# Substitutions in a nanobody against a beta/gamma crystallin domain protein

The target was a beta/gamma crystallin 'Greek key' domain-containing protein from leotiomyceta.

Target sequence: MKISALAPIIALALAPSASAWRVYFYQLQNEEGPYITNSGPGGTGSRCHSVGSLNQKISSMRYYSDNAEGTTRCCIQLFDSPGCENFLGQSFCRNQFVNFDDIGMDNDVSSYKTICNPL

Starting nanobody, numbered sequentially along the chain: QVQLQESGGGLVQAGGSLRVSCAASGRSIRVYPMAWFRQAPGKEREFLAAMSVGDYTKYGDSVRGRFTISRDYAKNSVDLQLDGLRPEDTAVYYCAAGLTFTARGPEKDFDYWGQGTQVTVSS

The predicted pose of the binder on its target:
């Protein structure tokens, strides 16, 4: 947008990092401990992503679904094996927090991807 | 926001088949995990089947192998094919949509519900 000279609020709200989804994976319950984060645009969704050094060590997640304009919904799918193999039977399509012990998935997540559709 | 309406219930003899359908309006079914439940008189609502946004399916143990959930994107509907029906399958069948899919299928994961369609299986 062309209004960059205003009060500096900024633009931080910043442009086109254009995220339609964002995830945080935490090693401990309740959003504690080491974590990784990722985000992406909408479209049809993302490629498969590894959770890296937190493979099989993830105890909680914070997920953000819809893009800022409210025009795309992205659902995250979680997998027990690398390469998005062995779907864990969990998919999240809303902004939410999950302690994985509460749903029997503590330390199970190895990979993830998103599937996106227009709203 | 999404509205759900079930149809296709009725009376059928044991061993028979029915197809119940859940028509959605207001939003595309592509953006919802969808499920079917049933409730017989005096019983708690029972999970039957669910389908995630990515088309992964899960079935309740009592209906595995007999019921099949599917989506019809052209009609914006989610269907449940009921085969091998038994008198104990008599119930009101409900369609539901949510924003979380879990393999356990708890009723509380679903925010939007239809009015139900009666299926009656005679012996």
């Amino acid at each position: 947008m062309k209004i960059s000279a205003l009060a500096p609020i900024i633009a931080l709200a910043l442009a086109p990092s254009a995220s339609a989804w964002r995830v945080y994976f935490y090693q401990l319950q309740n959003e504690e401990g080491p974590y990784i984060t990722n985000s992406g645009p909408g479209g049809t969704g993302s490629r498969c992503h590894s959770v890296g050094s937190l493979n099989q060590k993830i105890s909680s997640m914070r997920y953000y679904s819809d893009n800022a304009e409210g025009t795309t919904r992205c659902c995250i799918q979680l997998f027990d094996s690398p390469g998005c193999e062995n779907f864990l039977g969990q998919s999240f399509c809303r902004n939410q927090f999950v302690n994985f012990d509460d749903i029997g998935m503590d330390n199970d997540v190895s990979s993830y991807k998103t599937i996106c559709n227009p709203l | 926001q999404v509205q759900l309406q079930e149809s296709g219930g009725g009376l059928v003899q044991a061993g028979g088949s029915l197809r119940v359908s859940c028509a959605a309006s207001g939003r595309s079914i592509r953006v919802y995990p969808m499920a079917w439940f049933r409730q017989a008189p005096g019983k708690e609502r029972e999970f039957l089947a669910a389908m995630s946004v990515g088309d992964y399916t899960k079935y309740g143990d009592s209906v595995r192998g007999r019921f099949t959930i599917s989506r019809d994107y052209a009609k914006n509907s989610v269907d449940l094919q009921l085969d091998g029906l038994r008198p104990e399958d008599t119930a009101v069948y409900y369609c539901a949509a949510g924003l979380t899919f879990t393999a356990r299928g708890p009723e509380k994961d679903f925010d939007y519900w239809g009015q139900g369609t009666q299926v009656t299986v005679s012996s």

All structures were generated by modelling, and binding effects were predicted from those interfaces rather than measured.

## Mutant 1: R30N, G54A, L99Q

Together, R30N, G54A and L99Q scored far below the starting design, which remained the incumbent. No reliable complex emerged. Binder Arg30 had touched target Asn117, while Leu99 in CDR3 had rested against target Arg73, Cys93 and Arg94. A polar glutamine may have suited that patch poorly, but the three effects could not be separated.

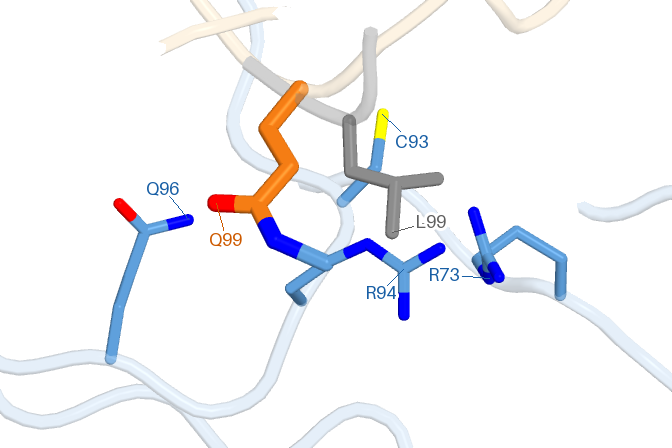
L99Q beside target Arg73, Cys93 and Arg94, with the old side chain gray, the new one orange and target residues blue. Each close-up shows one of several predicted models, with close polar atoms joined by dashes; the text goes by what most predictions agree on, which may be fewer bonds.

## Mutant 2: A103P

With A103P in CDR3, predicted binding was reduced. Alanine had formed a backbone hydrogen bond with target Gly89; proline instead leaned on target Gln90. Proline's ring restricts the backbone, which may have forced an awkward shape on this stretch.

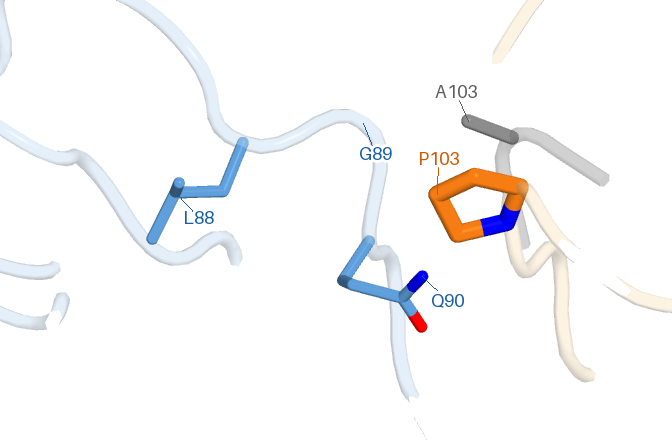
A103P near target Leu88, Gly89 and Gln90.

## Mutant 3: P33F, Y56A, D109V

The combination P33F, Y56A and D109V was predicted to be severely damaging, leaving the binder's placement uncertain. Its Pro33 in CDR1 had contacted target Cys93, and its Tyr56 in CDR2 had met target Phe87. Crowding at the first site or lost aromatic packing at the second could have contributed.

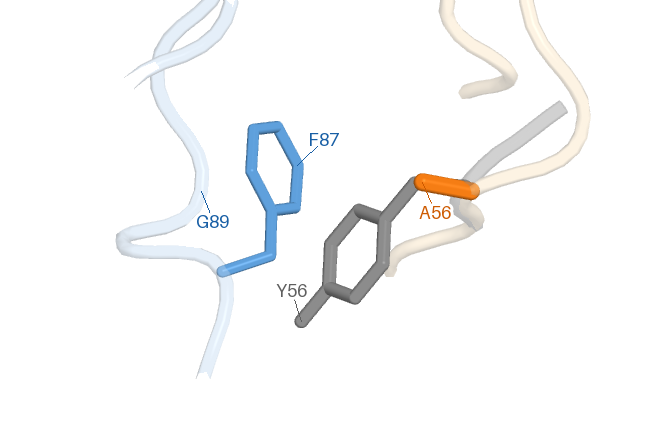
Y56A overlaid on the incumbent's pose, near target Phe87 and Gly89.

## Mutant 4: V53G, L99F, F101Y

Predicted binding was sharply reduced by V53G, L99F and F101Y, with no dependable pose. Glycine removed the CDR2 side chain that had touched target Cys75 and Ile115, while both CDR3 substitutions enlarged residues already against the target. None could be blamed individually.

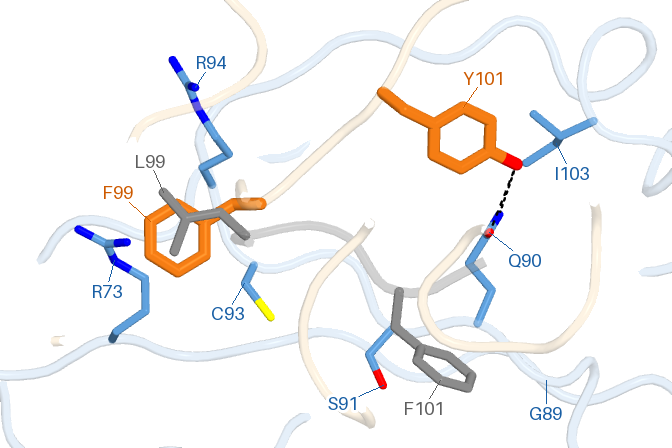
L99F and F101Y among target Arg73, Gly89, Ser91, Cys93 and Arg94.

## Mutant 5: F101S

F101S alone scored far below the incumbent and gave no convincing complex. This CDR3 phenylalanine had lain against target Phe87, Gly89 and Ser91, sharing a backbone hydrogen bond with the last. Serine can make the same backbone bond, so the missing hydrophobic ring was the likelier cause.

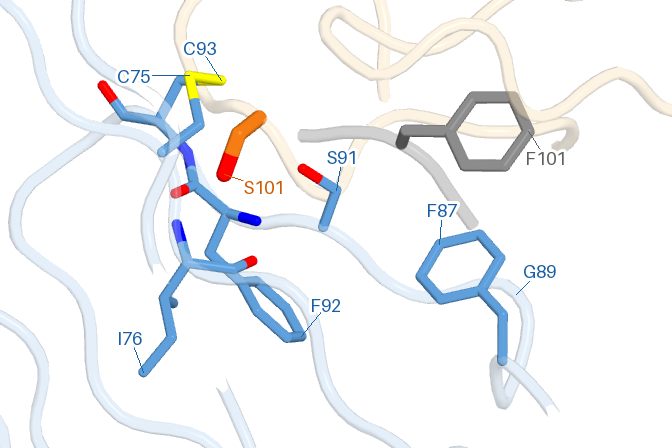
F101S on the incumbent's pose, with target Phe87, Gly89 and Ser91.

## Mutant 6: S52R, G54V, L99H

S52R, G54V and L99H were jointly predicted to be very damaging, and the new contacts could not be established. Binder Ser52 and Gly54 had only grazed target Gln77 and nearby residues. Larger side chains may have crowded CDR2, or histidine may have replaced leucine's nonpolar packing poorly.

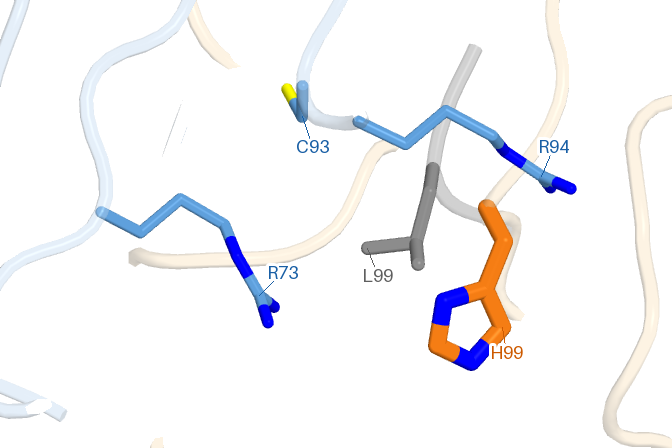
L99H on the incumbent's pose, with target Arg73, Cys93 and Arg94.

## Mutant 7: F101Q

After F101Q, predicted binding was greatly reduced, and no trustworthy pose remained. Glutamine reaches further than serine but is still polar, suggesting that length could not replace a broad hydrophobic face against target Phe87 and Gly89.

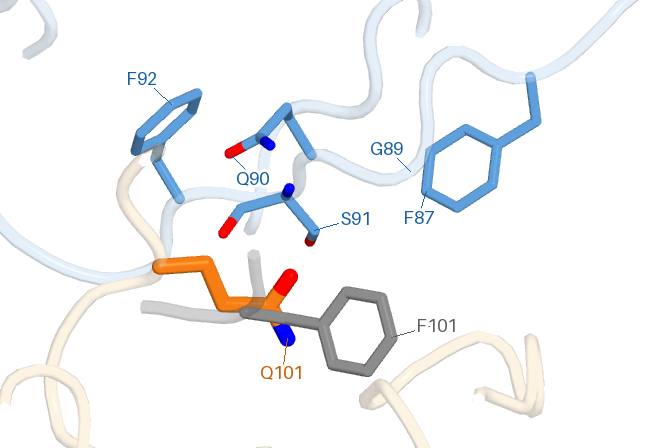
F101Q on the incumbent's pose, near target Phe87, Gly89 and Ser91.

## Mutant 8: A103L

A103L was predicted to be tolerated, scoring about level with the incumbent, and was not adopted. Leucine traded the backbone hydrogen bond to target Gly89 for packing against it. That bond therefore seemed replaceable, and its loss alone probably did not explain the proline result.

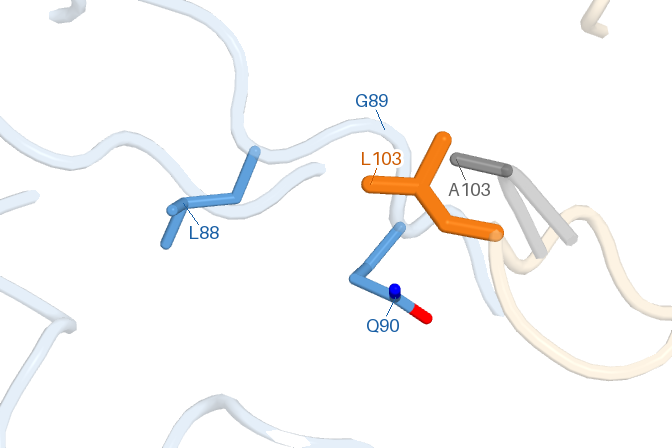
A103L beside target Leu88, Gly89 and Gln90.

## Mutant 9: A103N, R104Y, D111Y

The CDR3 substitutions A103N, R104Y and D111Y scored far below the incumbent, without a credible binding arrangement. Binder Arg104 had only brushed the target, but Asp111 had formed a salt bridge with target Arg94. Losing that charge pair was a plausible cause, though it was not tested alone.

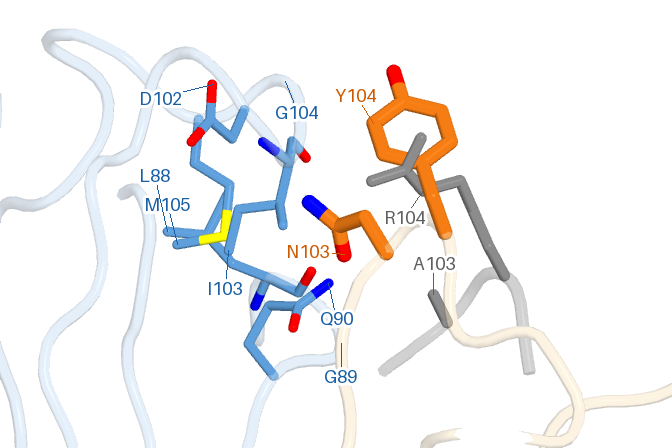
R104Y and A103N on the incumbent's pose, near target Gly89, Asp102 and Ile103.

## Mutant 10: T102S, A103G, G105P

With T102S, A103G and G105P, predicted binding was improved, and this mutant became the incumbent. Binder Ser102 touched target Gln90 more lightly than threonine had, and binder Gly103 kept the backbone bond to target Gly89. Position 105 made no consistent contact before or after. The contacts did not explain the gain; together, the substitutions may have favored a suitable CDR3 shape.

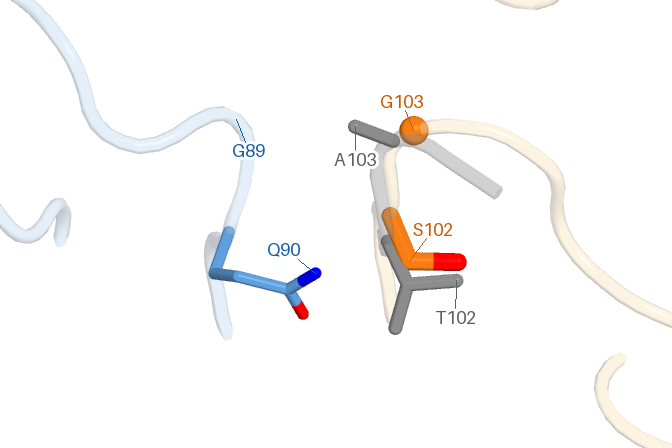
A103G and T102S beside target Gly89 and Gln90.

## Mutant 11: G54M

G54M scored far below the new incumbent, and the binder could not be placed reliably. This CDR2 glycine had just skimmed target Gln77 and Ile115. There may have been no room for methionine, or the loop may have needed glycine's backbone freedom.

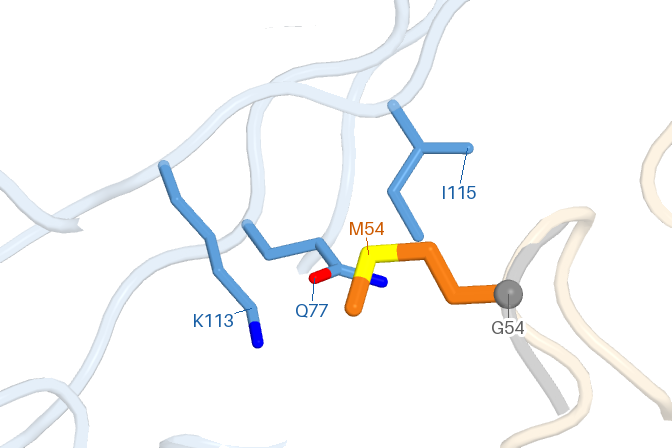
G54M on the incumbent's pose, with target Gln77, Lys113 and Ile115.

## Mutant 12: Y56L, L99I, S102N

Combining Y56L, L99I and S102N was predicted to be highly damaging and left the interface unresolved. In the incumbent, binder Tyr56 had contacted target Gln77, Phe79 and Phe87. Losing its ring could have mattered, as could isoleucine's branching next to the backbone bond with target Cys93.

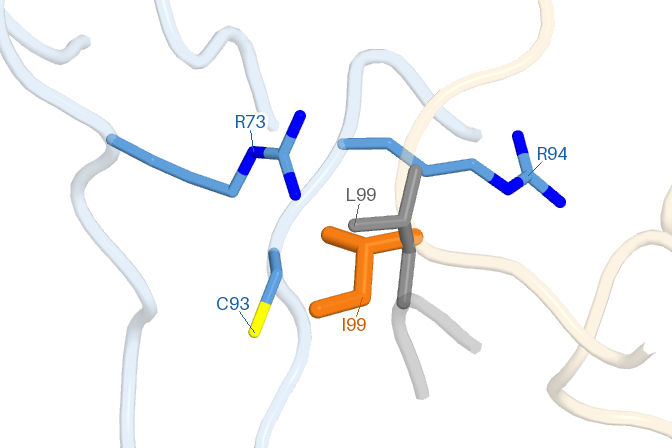
L99I beside target Arg73, Cys93 and Arg94.

## Mutant 13: L99F

On its own, L99F was predicted to be advantageous and was carried forward. Phenylalanine kept leucine's contacts with target Arg73, Cys93 and Arg94, including the backbone bond to Cys93. Its ring may have better covered the cysteine and the arginines' nonpolar stems. Elsewhere, binder Val53 gained contact with target Cys93, while binder Tyr56 lost its packing against target Phe79. Mutant 4 had also contained L99F, showing that a poor combination can include a useful substitution.

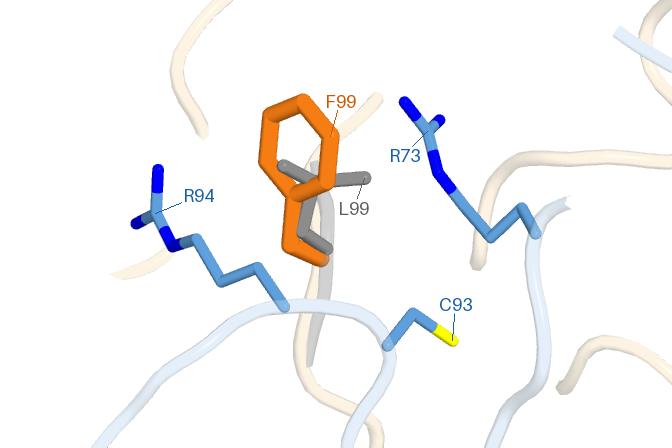
L99F beside target Arg73, Cys93 and Arg94.

## Mutant 14: Y32F, F99S, F101R

Y32F, F99S and F101R together scored far below the updated incumbent, with no well-defined complex. Both CDR3 phenylalanines were gone, removing the rings that had met target Cys93 and Phe87. That loss probably contributed, although the CDR1 substitution could not be excluded.

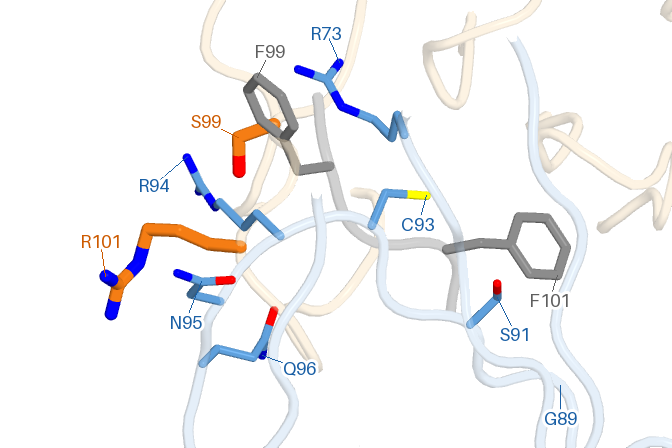
F99S and F101R on the incumbent's pose, near target Arg73, Ser91, Cys93 and Arg94.

## Mutant 15: F99E, T100P, D109F

For F99E, T100P and D109F, predicted binding was steeply reduced, and the pose was uncertain. Glutamate might have paired with target Arg73 or Arg94, but it lacked phenylalanine's packing surface. Proline replaced a threonine that had rested on target Phe92, possibly distorting the backbone bonds on either side.

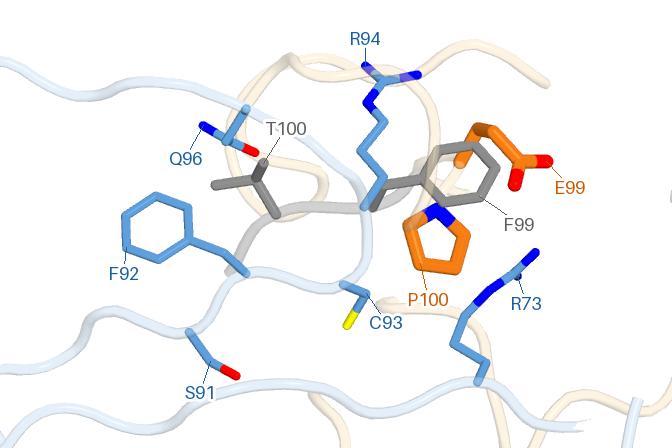
F99E and T100P on the incumbent's pose, with target Arg73, Phe92 and Arg94.

## Mutant 16: Y32D

Y32D in CDR1 was predicted to be strongly damaging and yielded no reliable placement. The tyrosine had made only glancing contact with target Arg73, so direct contacts did not explain the result. Its ring may have supported the binder's own loops.

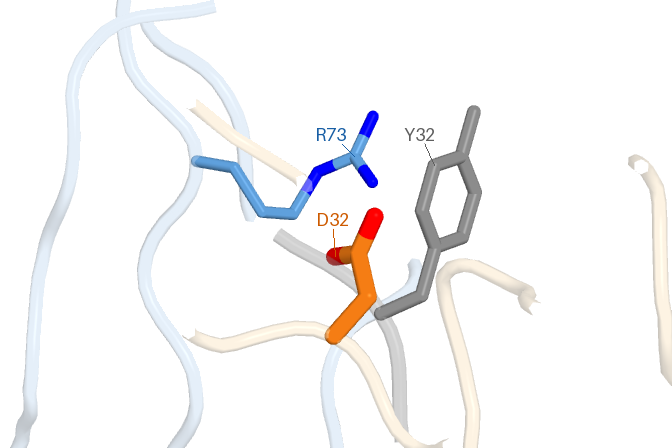
Y32D near target Arg73.

## Mutant 17: V53L

V53L in CDR2 scored far below the incumbent. Valine had nestled against target Cys75 and Cys93, its backbone hydrogen-bonded to target Gln77. Leucine touched target Cys75 and Ile115 but lost the other two interactions, and binder Val31 lost its backbone bond to target Arg73. One extra carbon may have been enough to displace both loops.

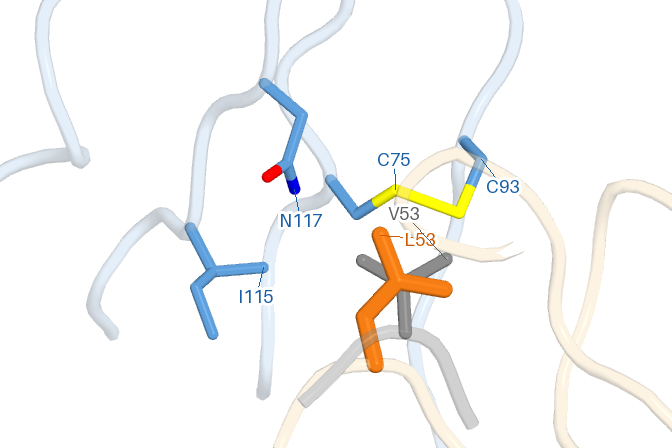
V53L among target Cys75, Cys93, Ile115 and Asn117.

## Mutant 18: Y56I

With Y56I, predicted binding was greatly reduced, and no convincing pose was found. Tyrosine had sat against target Phe87. Isoleucine is hydrophobic but branched, suggesting that this site needed something more specific, probably a flat aromatic face.

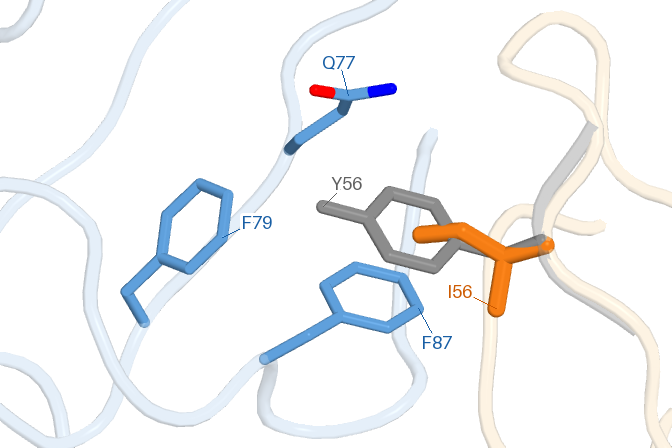
Y56I on the incumbent's pose, with target Gln77, Phe79 and Phe87.

## The final design and what the target favors

Mutant 13 was the best design overall. It carried L99F, T102S, A103G and G105P, scored far above the start and had a confidently predicted interface.

Final sequence: QVQLQESGGGLVQAGGSLRVSCAASGRSIRVYPMAWFRQAPGKEREFLAAMSVGDYTKYGDSVRGRFTISRDYAKNSVDLQLDGLRPEDTAVYYCAAGFTFSGRPPEKDFDYWGQGTQVTVSS

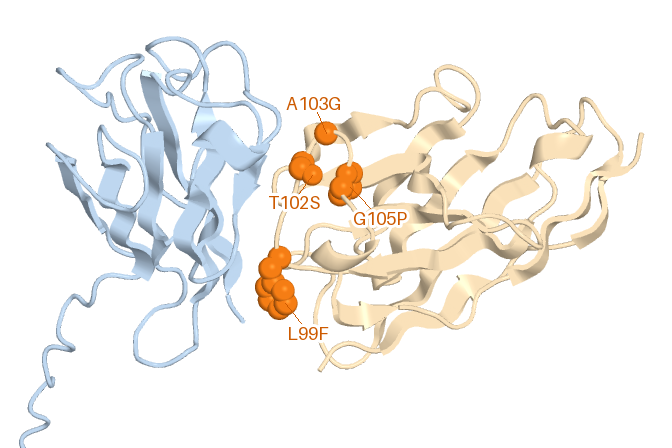
The final complex, with the target pale blue, the binder pale orange and side chains differing from the start as orange spheres.

The predictions favored a CDR3 running along a target strand, with binder Phe99 and Phe101 making backbone hydrogen bonds to target Cys93 and Ser91, respectively. Phenylalanine was the best residue tried at both positions. Beside them, binder Thr100 met target Phe92, and binder Asp111 paired with target Arg94, though neither was varied alone. The binder's Ser102, Gly103 and Pro105 were favored as a group.

In CDR2, the predictions preferred a compact valine at 53 against the target's cysteines, glycine at 54, and aromatic Tyr56 against target Phe87. In CDR1, Arg27, Arg30, Val31 and Pro33 together covered target Arg73, Cys93, Asn117 and Leu119.

The predictions argued against polar replacements for binder Phe101, extra bulk at 53 or 54, proline at 103, isoleucine at 56 and aspartate at 32. Even residues with little target contact, such as binder Tyr32 and Gly54, were best left unchanged among the variants tried.